User: I have a 76-residue minibinder for a DUF1987 domain-containing protein from Bacteroidota. How does it sit?

Target: MMESLHIEATDDTPKISFNPQNGMMEISSRSLPENAGAFYDKVNNWFKVYLNHAHEKTTVKFHFDYISTSSAKQLIQLFNSLNQLAKSKKVDILWCYDQGDSDMLQTGQRLQKLSEVEFQYQEI

Starting binder: QLDLSDEEAKKIIDKMFSYFWNRFIRRDRRRRGGRRRPPLTDVDEEIFKVLYKYFSGKVDDPEEVLEEIEELLEQQ

Computed backbone of the complex, before any changes:
Amino acid sequence: MMESLHIEATDDTPKISFNPQNGMMEISSRSLPENAGAFYDKVNNWFKVYLNHAHEKTTVKFHFDYISTSSAKQLIQLFNSLNQLAKSKKVDILWCYDQGDSDMLQTGQRLQKLSEVEFQYQEI
Amino acid sequence: QLDLSDEEAKKIIDKMFSYFWNRFIRRDRRRRGGRRRPPLTDVDEEIFKVLYKYFSGKVDDPEEVLEEIEELLEQQ
């Protein structure tokens, strides 16, 4: 049985809530860690293990109000893992953006094209 | 073509990624006297696709990444 990953949000790092038992996953708030590699290694390494124990359906909710350049590089790795998972399991990506945040909506749309995984969009 | 070390190529790639990411992410705010940034061109979007592949791990040779970007820029 694979354990969940939970990291509380701080002023600079997002909340992480990954539940492998039901495939419900969330990354939310803003991301500008001083060391994005150190923070996101935990996330990306956990998810690489999850690929071997994946629930038949995985839903990942992204809700950012800010993403630093260094965080973006790390998130691209996660999107590649989700693309790999989608070849054998059902993957739903929910890209949430706050009302009026057209830049974050556009960011999701550009990442969708590049990742080759379908996103659903939800204004919050 | 210039012979670059992997480290030199990676630094250039990081700077390019930062430039394009900041154009995608920043809110439409005044930058120098209130002008909006011009939209990304088709060539800019192709460059970003190459950068994306590099950071996704699908391409791991930074010199090949820069060669592809240089070729795209020469098409302008």
């Amino acid at each position: 049985m694979m354990e969940s990953l939970h990291i509380e949000a701080t002023d600079d790092t997002p909340k992480i809530s990954f539940n492998p038992q039901n495939g419900m996953m969330e990354i939310s708030s803003r991301s500008l860690p001083e060391n994005a590699g150190a923070f996101y290694d935990k996330v990306n390494n956990w998810f690489k293990v999850y690929l071997n124990h994946a629930h038949e359906k995985t839903t990942v909710k992204f809700h950012f109000d800010y993403i630093s350049t260094s965080s973006a590089k790390q998130l691209i790795q996660l999107f590649n893992s989700l693309n790999q998972l989608a070849k054998s399991k059902k993957v739903d990506i929910l890209w949430c953006y706050d009302q009026g945040d057209s830049d974050m909506l556009q960011t999701g749309q550009r990442l969708q094209k590049l990742s080759e995984v379908e996103f659903q969009y939800q204004e919050i | 073509q210039l012979d670059l070390s992997d480290e030199e190529a990676k630094k250039i790639i990081d700077k390019m990624f930062s430039y394009f990411w900041n154009r995608f992410i920043r809110r439409d705010r005044r930058r120098r006297g209130g002008r909006r940034r011009p939209p990304l061109t088709d060539v800019d979007e192709e460059i970003f696709k190459v950068l994306y592949k590099y950071f996704s791990g699908k391409v791991d040779d930074p010199e090949e990444v820069l060669e592809e970007i240089e070729e795209l820029l020469e098409q302008q």

Advisor: Every structure here is predicted, and every effect comes from a computed interface score, with no experimental confirmation. On the binder's first helix, Phe17 and Trp21 cover a patch around target Thr69 and Ala72, while Asp14 forms a salt bridge with target Lys73. On its second, Phe48, Tyr52 and Phe55 span target Leu114, Ile76 and Lys73. The loop between them reaches target Asp103 and Thr107.

User: The opening round puts F24R, R26Q, F55Y and S56G into the binder. What happens?

Advisor: The result is far inferior to the start by the score. Arg24 and Gln26 gain hydrogen bonds to target Arg110 and Ile67, but Gly56 loses the one to target Asn80, and Ile25 leaves target Thr107. Binder Arg37 also approaches target Arg110, which may cause repulsion.

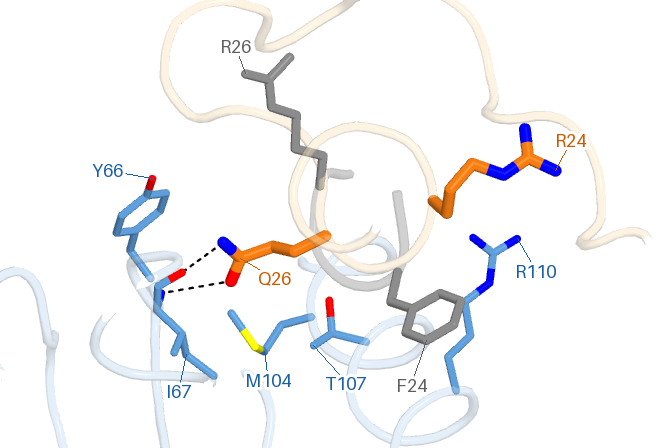
R26Q and F24R near target Ile67 and Arg110, with the old binder overlaid on the new pose, old side chains gray, new ones orange and target residues blue. The close-ups each come from a single predicted structure, whose polar contacts are dashed; the description keeps to bonds found in a majority of the models.

User: What about F17Y, R26E, L40A and S56D?

Advisor: By the score, this is much inferior. No reliable pose emerges. Phe17 sat against four target residues, where an added hydroxyl might fit poorly, but any of the replacements could be responsible.

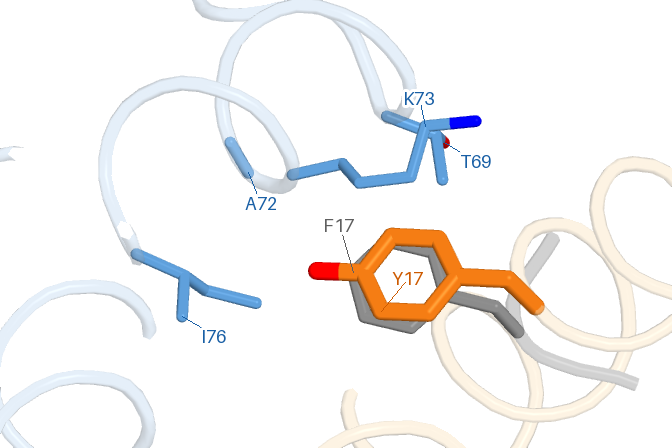
F17Y beside target Thr69, Ala72, Lys73 and Ile76.

User: And S18E, R37Q, K49A and S56A?

Advisor: This design is superior by the score and becomes the current lead. Glu18 rests on target Thr69, which serine only grazed. Ala56 keeps the backbone hydrogen bond to target Asn80, which needs no side-chain hydroxyl. Ala49 mostly releases target Leu114, and position 37 stays clear of the target. Shedding positive charge may suit a site bearing lysines and arginine, though no replacement is isolated.

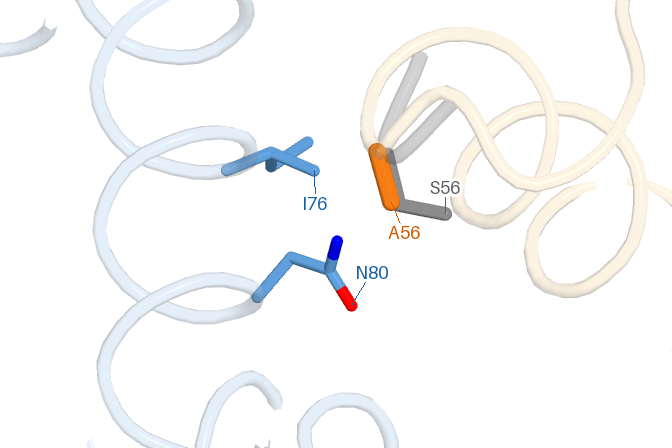
S56A beside target Ile76 and Asn80.

User: How do F17D, F24Q, F55A and K58R fare on that lead?

Advisor: They are inferior by a wide margin, with no dependable pose. Three rings that covered target Ala72, Lys73, Ile76 and Arg110 disappear together, probably removing too much nonpolar contact.

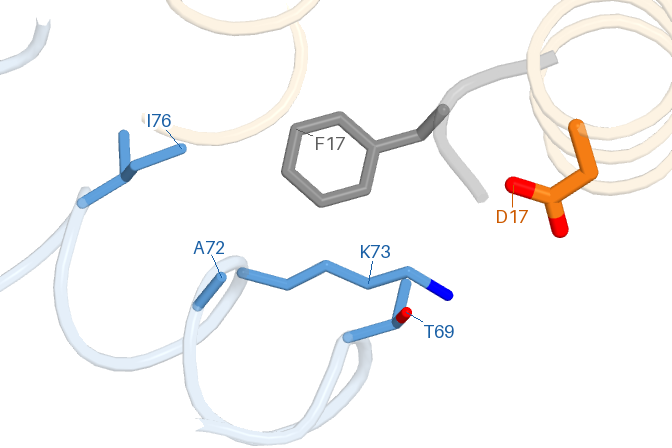
F17D overlaid on the earlier pose, by target Thr69, Ala72, Lys73 and Ile76.

User: What do I25N, R26K and A56E do?

Advisor: The score is about level, so the lead stays. Asn25 loosens the contact with target Thr107. Glu56 loses the hydrogen bond to target Asn80 but lies against it and Ile76. A new salt bridge from binder Lys58 to target Glu116 may compensate.

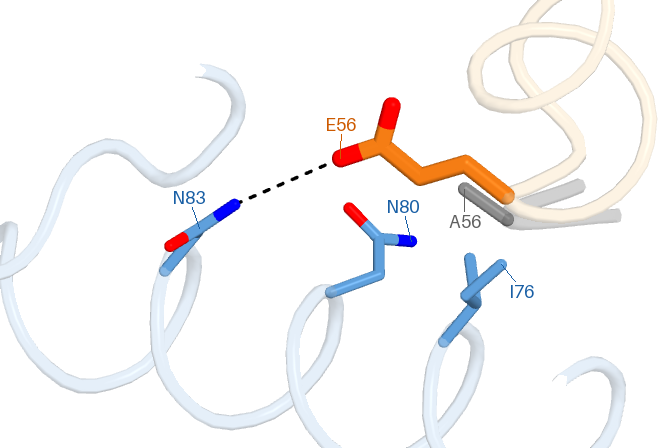
A56E near target Ile76 and Asn80.

User: Next come F24Y, R26K, R27A and A49V.

Advisor: That variant is inferior by the score. Tyr24 and Lys26 add hydrogen bonds to target Arg110 and Tyr66. However, binder Trp21 loses its hydrogen bond to the target's Ile67 backbone, and Phe55 leaves target Ile76. These central contacts may matter more than the additions.

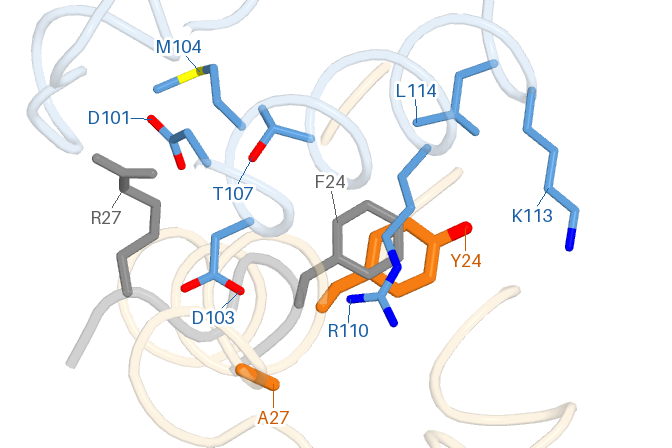
F24Y and R27A near target Asp103, Thr107 and Arg110.

User: Suppose we take F17V, E18S, R27G and L40F?

Advisor: The score marks it as greatly inferior, and its placement is uncertain. Valine is shorter than phenylalanine and less suited to a helix, so it may underfill the patch around target Ala72. Position 18 also reverts to the serine that hardly reached target Thr69.

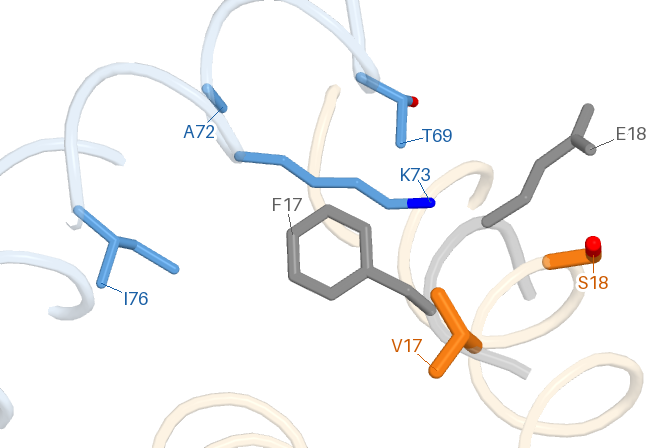
F17V and E18S by target Thr69, Ala72, Lys73 and Ile76.

User: What of F24W, E45D and F55N?

Advisor: Together they are inferior to the current lead. Trp24 and Asn55 keep their predecessors' partners, but Asp45 loses the salt bridge to target Arg110. Aspartate is one carbon shorter than glutamate, so reach is a plausible cause.

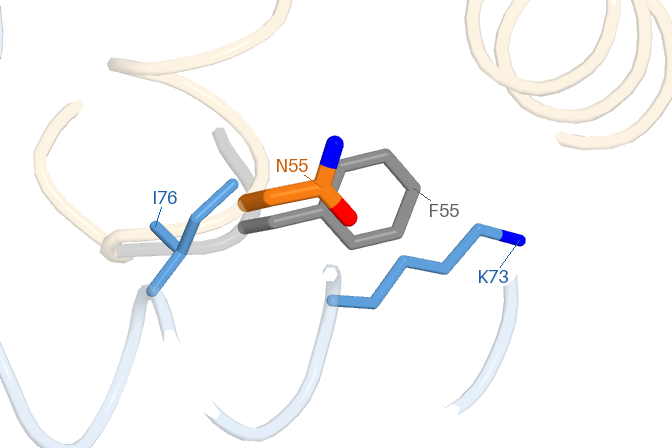
F55N beside target Lys73 and Ile76.

User: And E18Q, R31K and F48L?

Advisor: The design comes out far inferior by the score. Gln18 still meets target Thr69 and Leu48 still meets target Leu114, so the replaced residues' contacts explain little. Elsewhere, despite new polar contacts, binder Trp21 loses both its packing and its hydrogen bond with target Ile67.

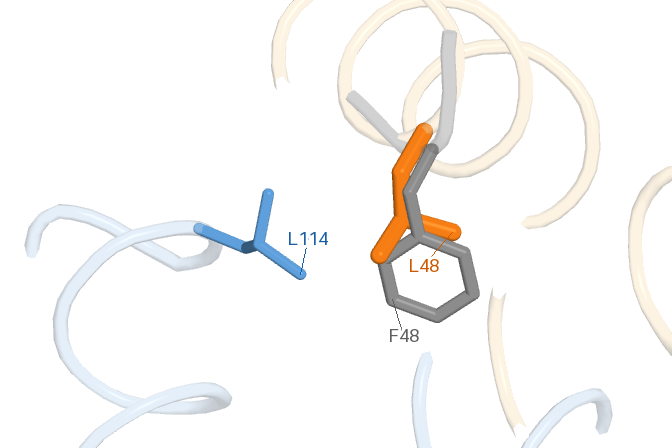
F48L next to target Leu114.

User: How about D14E, L40M and E45K?

Advisor: This set is heavily inferior. Glu14 preserves the salt bridge to target Lys73, but Lys45 cannot pair with the likewise positive target Arg110. Binder Trp21 again loses its hydrogen bond, and Phe55 slips off target Ile76.

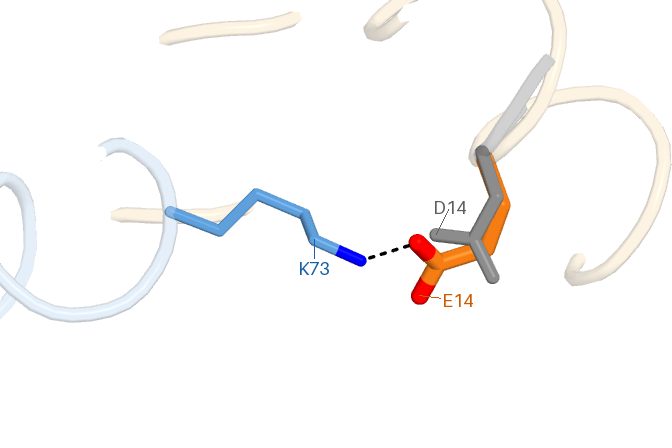
D14E next to target Lys73.

User: What follows from R27E, F55Y and E63Q?

Advisor: The score hardly changes, and the lead holds. Tyr55 covers target Lys73 and Ile76 as phenylalanine did, while positions 27 and 63 have little or no contact. Tyr55 thus seems unlikely to explain the opening round's drop alone.

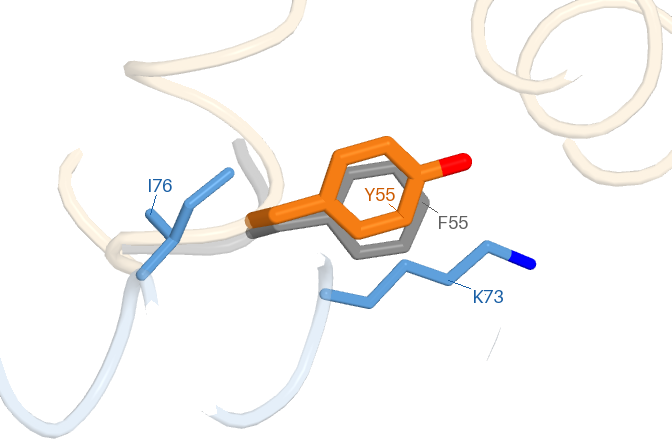
F55Y beside target Lys73 and Ile76.

User: Consider E18P, R27H, Y52F and F55V.

Advisor: That combination is far inferior by the score and yields no trustworthy pose. Proline lacks the backbone NH that a helix needs, so Pro18 may distort the stretch carrying Phe17 and Trp21. Val55 also offers target Ile76 less surface. Phe52 cannot be judged separately.

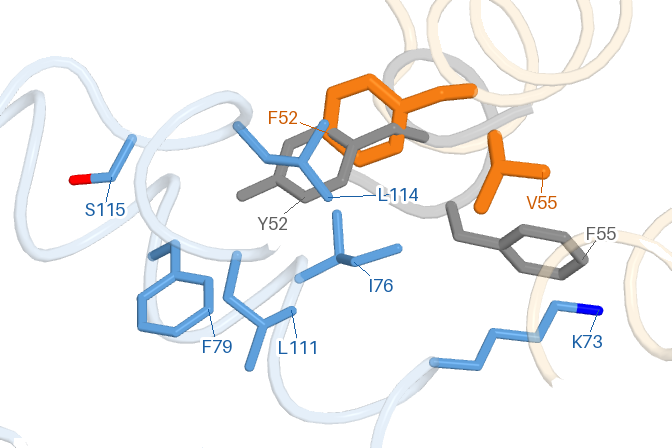
Y52F and F55V near target Lys73, Ile76 and Leu114.

User: And D14H, I25Q, R27D and F48L?

Advisor: The outcome is very much inferior, with the binder's position unresolved. His14 removes the negative partner of target Lys73, while the residues facing target Thr107 and Leu114 change too. The losses may add up.

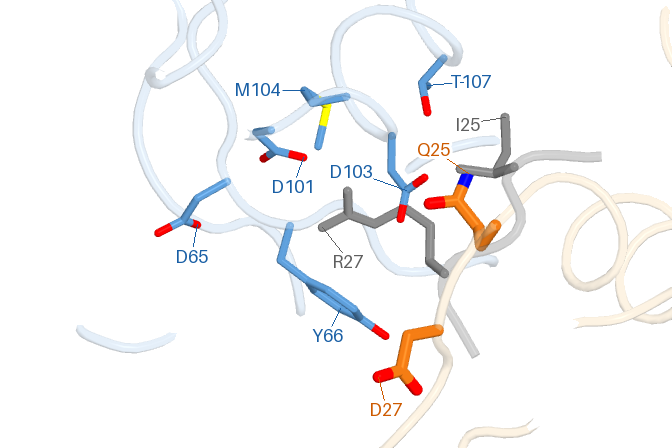
I25Q and R27D overlaid on the earlier pose, near target Tyr66, Asp103 and Thr107.

User: What happens with F24R, L40M, Y52Q and K58L?

Advisor: By the score, it is sharply inferior. Without a credible pose, the reasons are guesses: Arg24 puts positive charge where a ring lay on target Arg110, and Gln52 removes the ring spanning target Ile76 and Leu114.

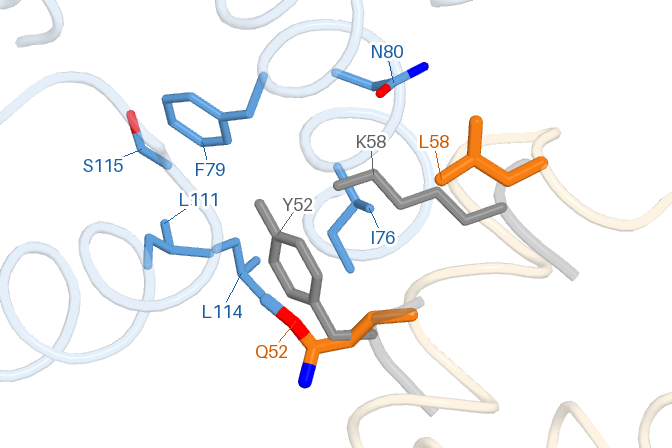
Y52Q and K58L near target Ile76, Asn80 and Leu114.

User: How do Q1N, I25M and R26P compare?

Advisor: They are superior by the score, giving a new current lead. Ile25 rested on target Thr107, whereas the longer, flexible Met25 also reaches target Tyr66, Ile67 and Met104. Binder Phe24 gains a backbone hydrogen bond to target Thr107. Pro26 makes little contact but may stiffen the loop, and Asn1 makes no lasting contact. Methionine is a plausible contributor, though it is not isolated.

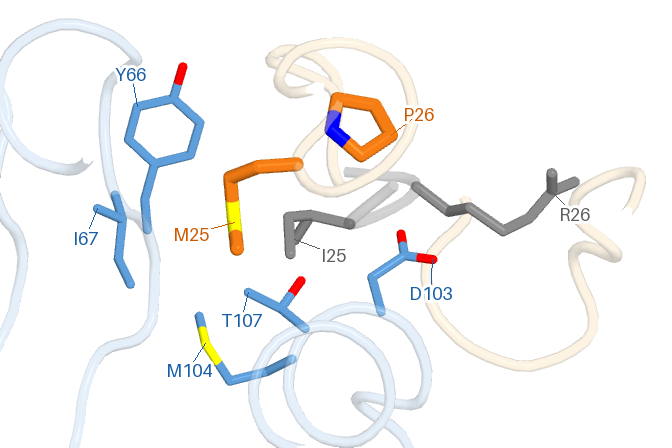
I25M and R26P near target Tyr66, Ile67, Met104 and Thr107, with the old binder overlaid on the new pose.

User: From there, what about M25Q, R27E, F55Y and E68M?

Advisor: It roughly ties, so Met25 and the rest of the lead remain. Gln25 keeps contact with target Met104 and hydrogen-bonds to target Thr107 and the Ile67 backbone, perhaps offsetting lost packing. Glu27 lets go of target Tyr66, Tyr55 keeps the same partners, and Met68 stays off the interface.

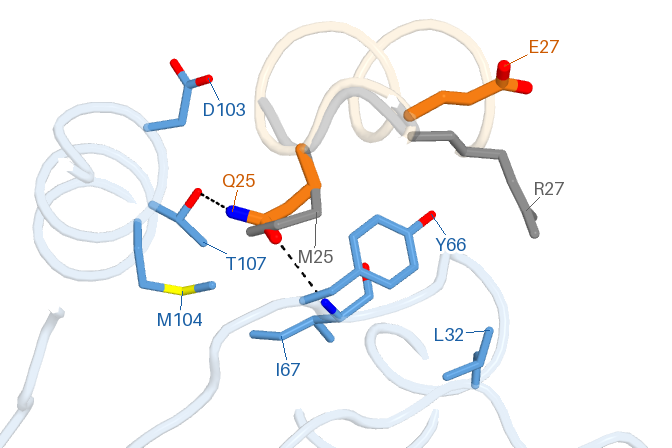
M25Q and R27E near target Tyr66, Ile67, Met104 and Thr107.

User: And L40Y, F48I, Y52L and F55D?

Advisor: This one is far inferior by the score. The pose shifts, and Ile48 loses target Leu114, though Leu52 keeps its partners and Tyr40 meets target Arg110. Asp55 pairs with target Lys73 while binder Asp14 loses that bridge, and Phe17 leaves target Ala72 and Ile76. The second helix's rings may help seat the whole binder.

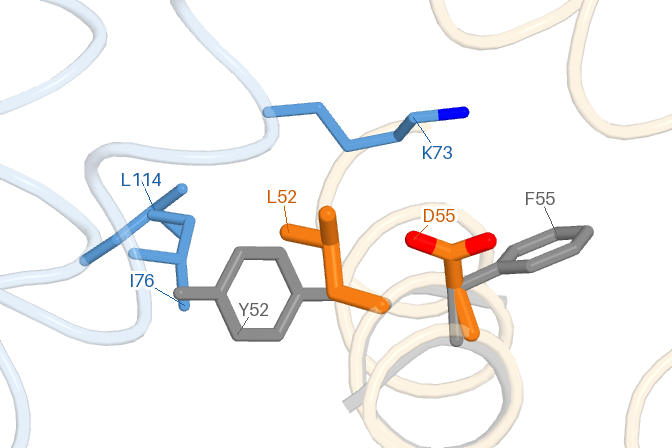
Y52L and F55D by target Lys73, Ile76 and Leu114, with the old binder overlaid on the new pose.

User: What do E18L, M25F and R29Y give?

Advisor: An inferior design, by the score. Leu18 settles on target Thr69, but Phe25 abandons target Tyr66, Ile67 and Met104, lying on Thr107 and Arg110 instead. A rigid ring may not fit where methionine does. Tyr29 loses arginine's links to target Asp65 and Asp101, though binder Arg27 takes them over, and Trp21 leaves target Leu111.

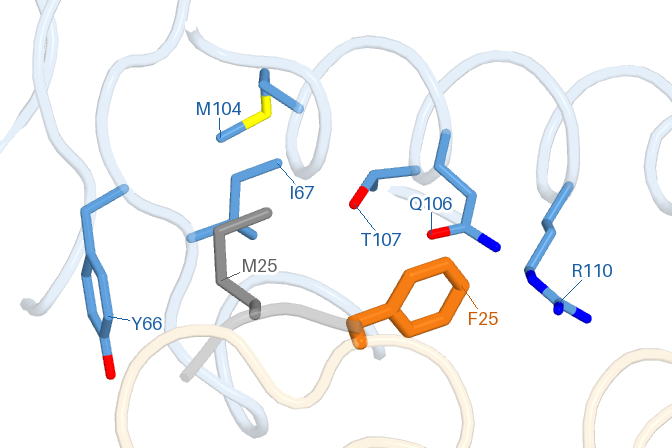
M25F near target Tyr66, Met104, Thr107 and Arg110.

User: Which design is best overall?

Advisor: The one carrying S18E, R37Q, K49A and S56A plus Q1N, I25M and R26P. It is far superior to the start by the score, with a confidently predicted interface.

Final binder: NLDLSDEEAKKIIDKMFEYFWNRFMPRDRRRRGGRRQPPLTDVDEEIFAVLYKYFAGKVDDPEEVLEEIEELLEQQ

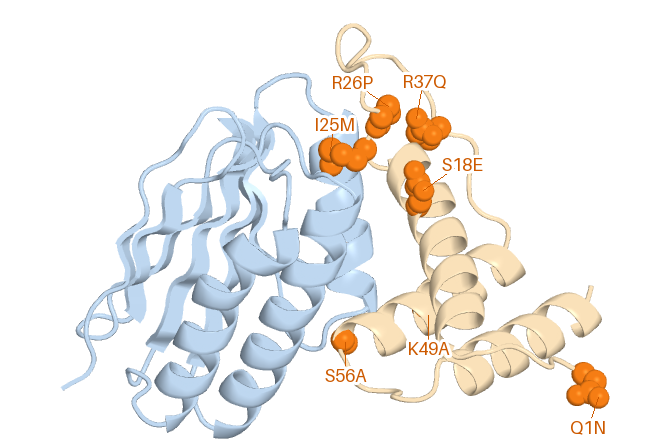
The final complex, with the target pale blue, the binder pale orange and side chains that differ from the start as orange spheres.

User: What does this target want from a binder?

Advisor: The predictions favor an aromatic face: binder Phe17 and Trp21 around target Thr69 and Ala72, Phe24 on target Arg110, and Phe48, Tyr52 and Phe or Tyr at 55 across target Leu114, Ile76 and Lys73. They favor acids at binder positions 14 and 45 for target Lys73 and Arg110, preferably glutamate at 45, and a loop arginine for target Asp101. Position 25 suits a long, flexible side chain, methionine or perhaps glutamine, and alanine at 56 preserves the backbone bond to target Asn80.

Because replacements came in groups, these preferences are inferences. The predictions argue against shrinking the rings, putting proline in the first helix, facing target Arg110 with positive charge, or gaining peripheral hydrogen bonds at the cost of binder Trp21's hold on target Ile67.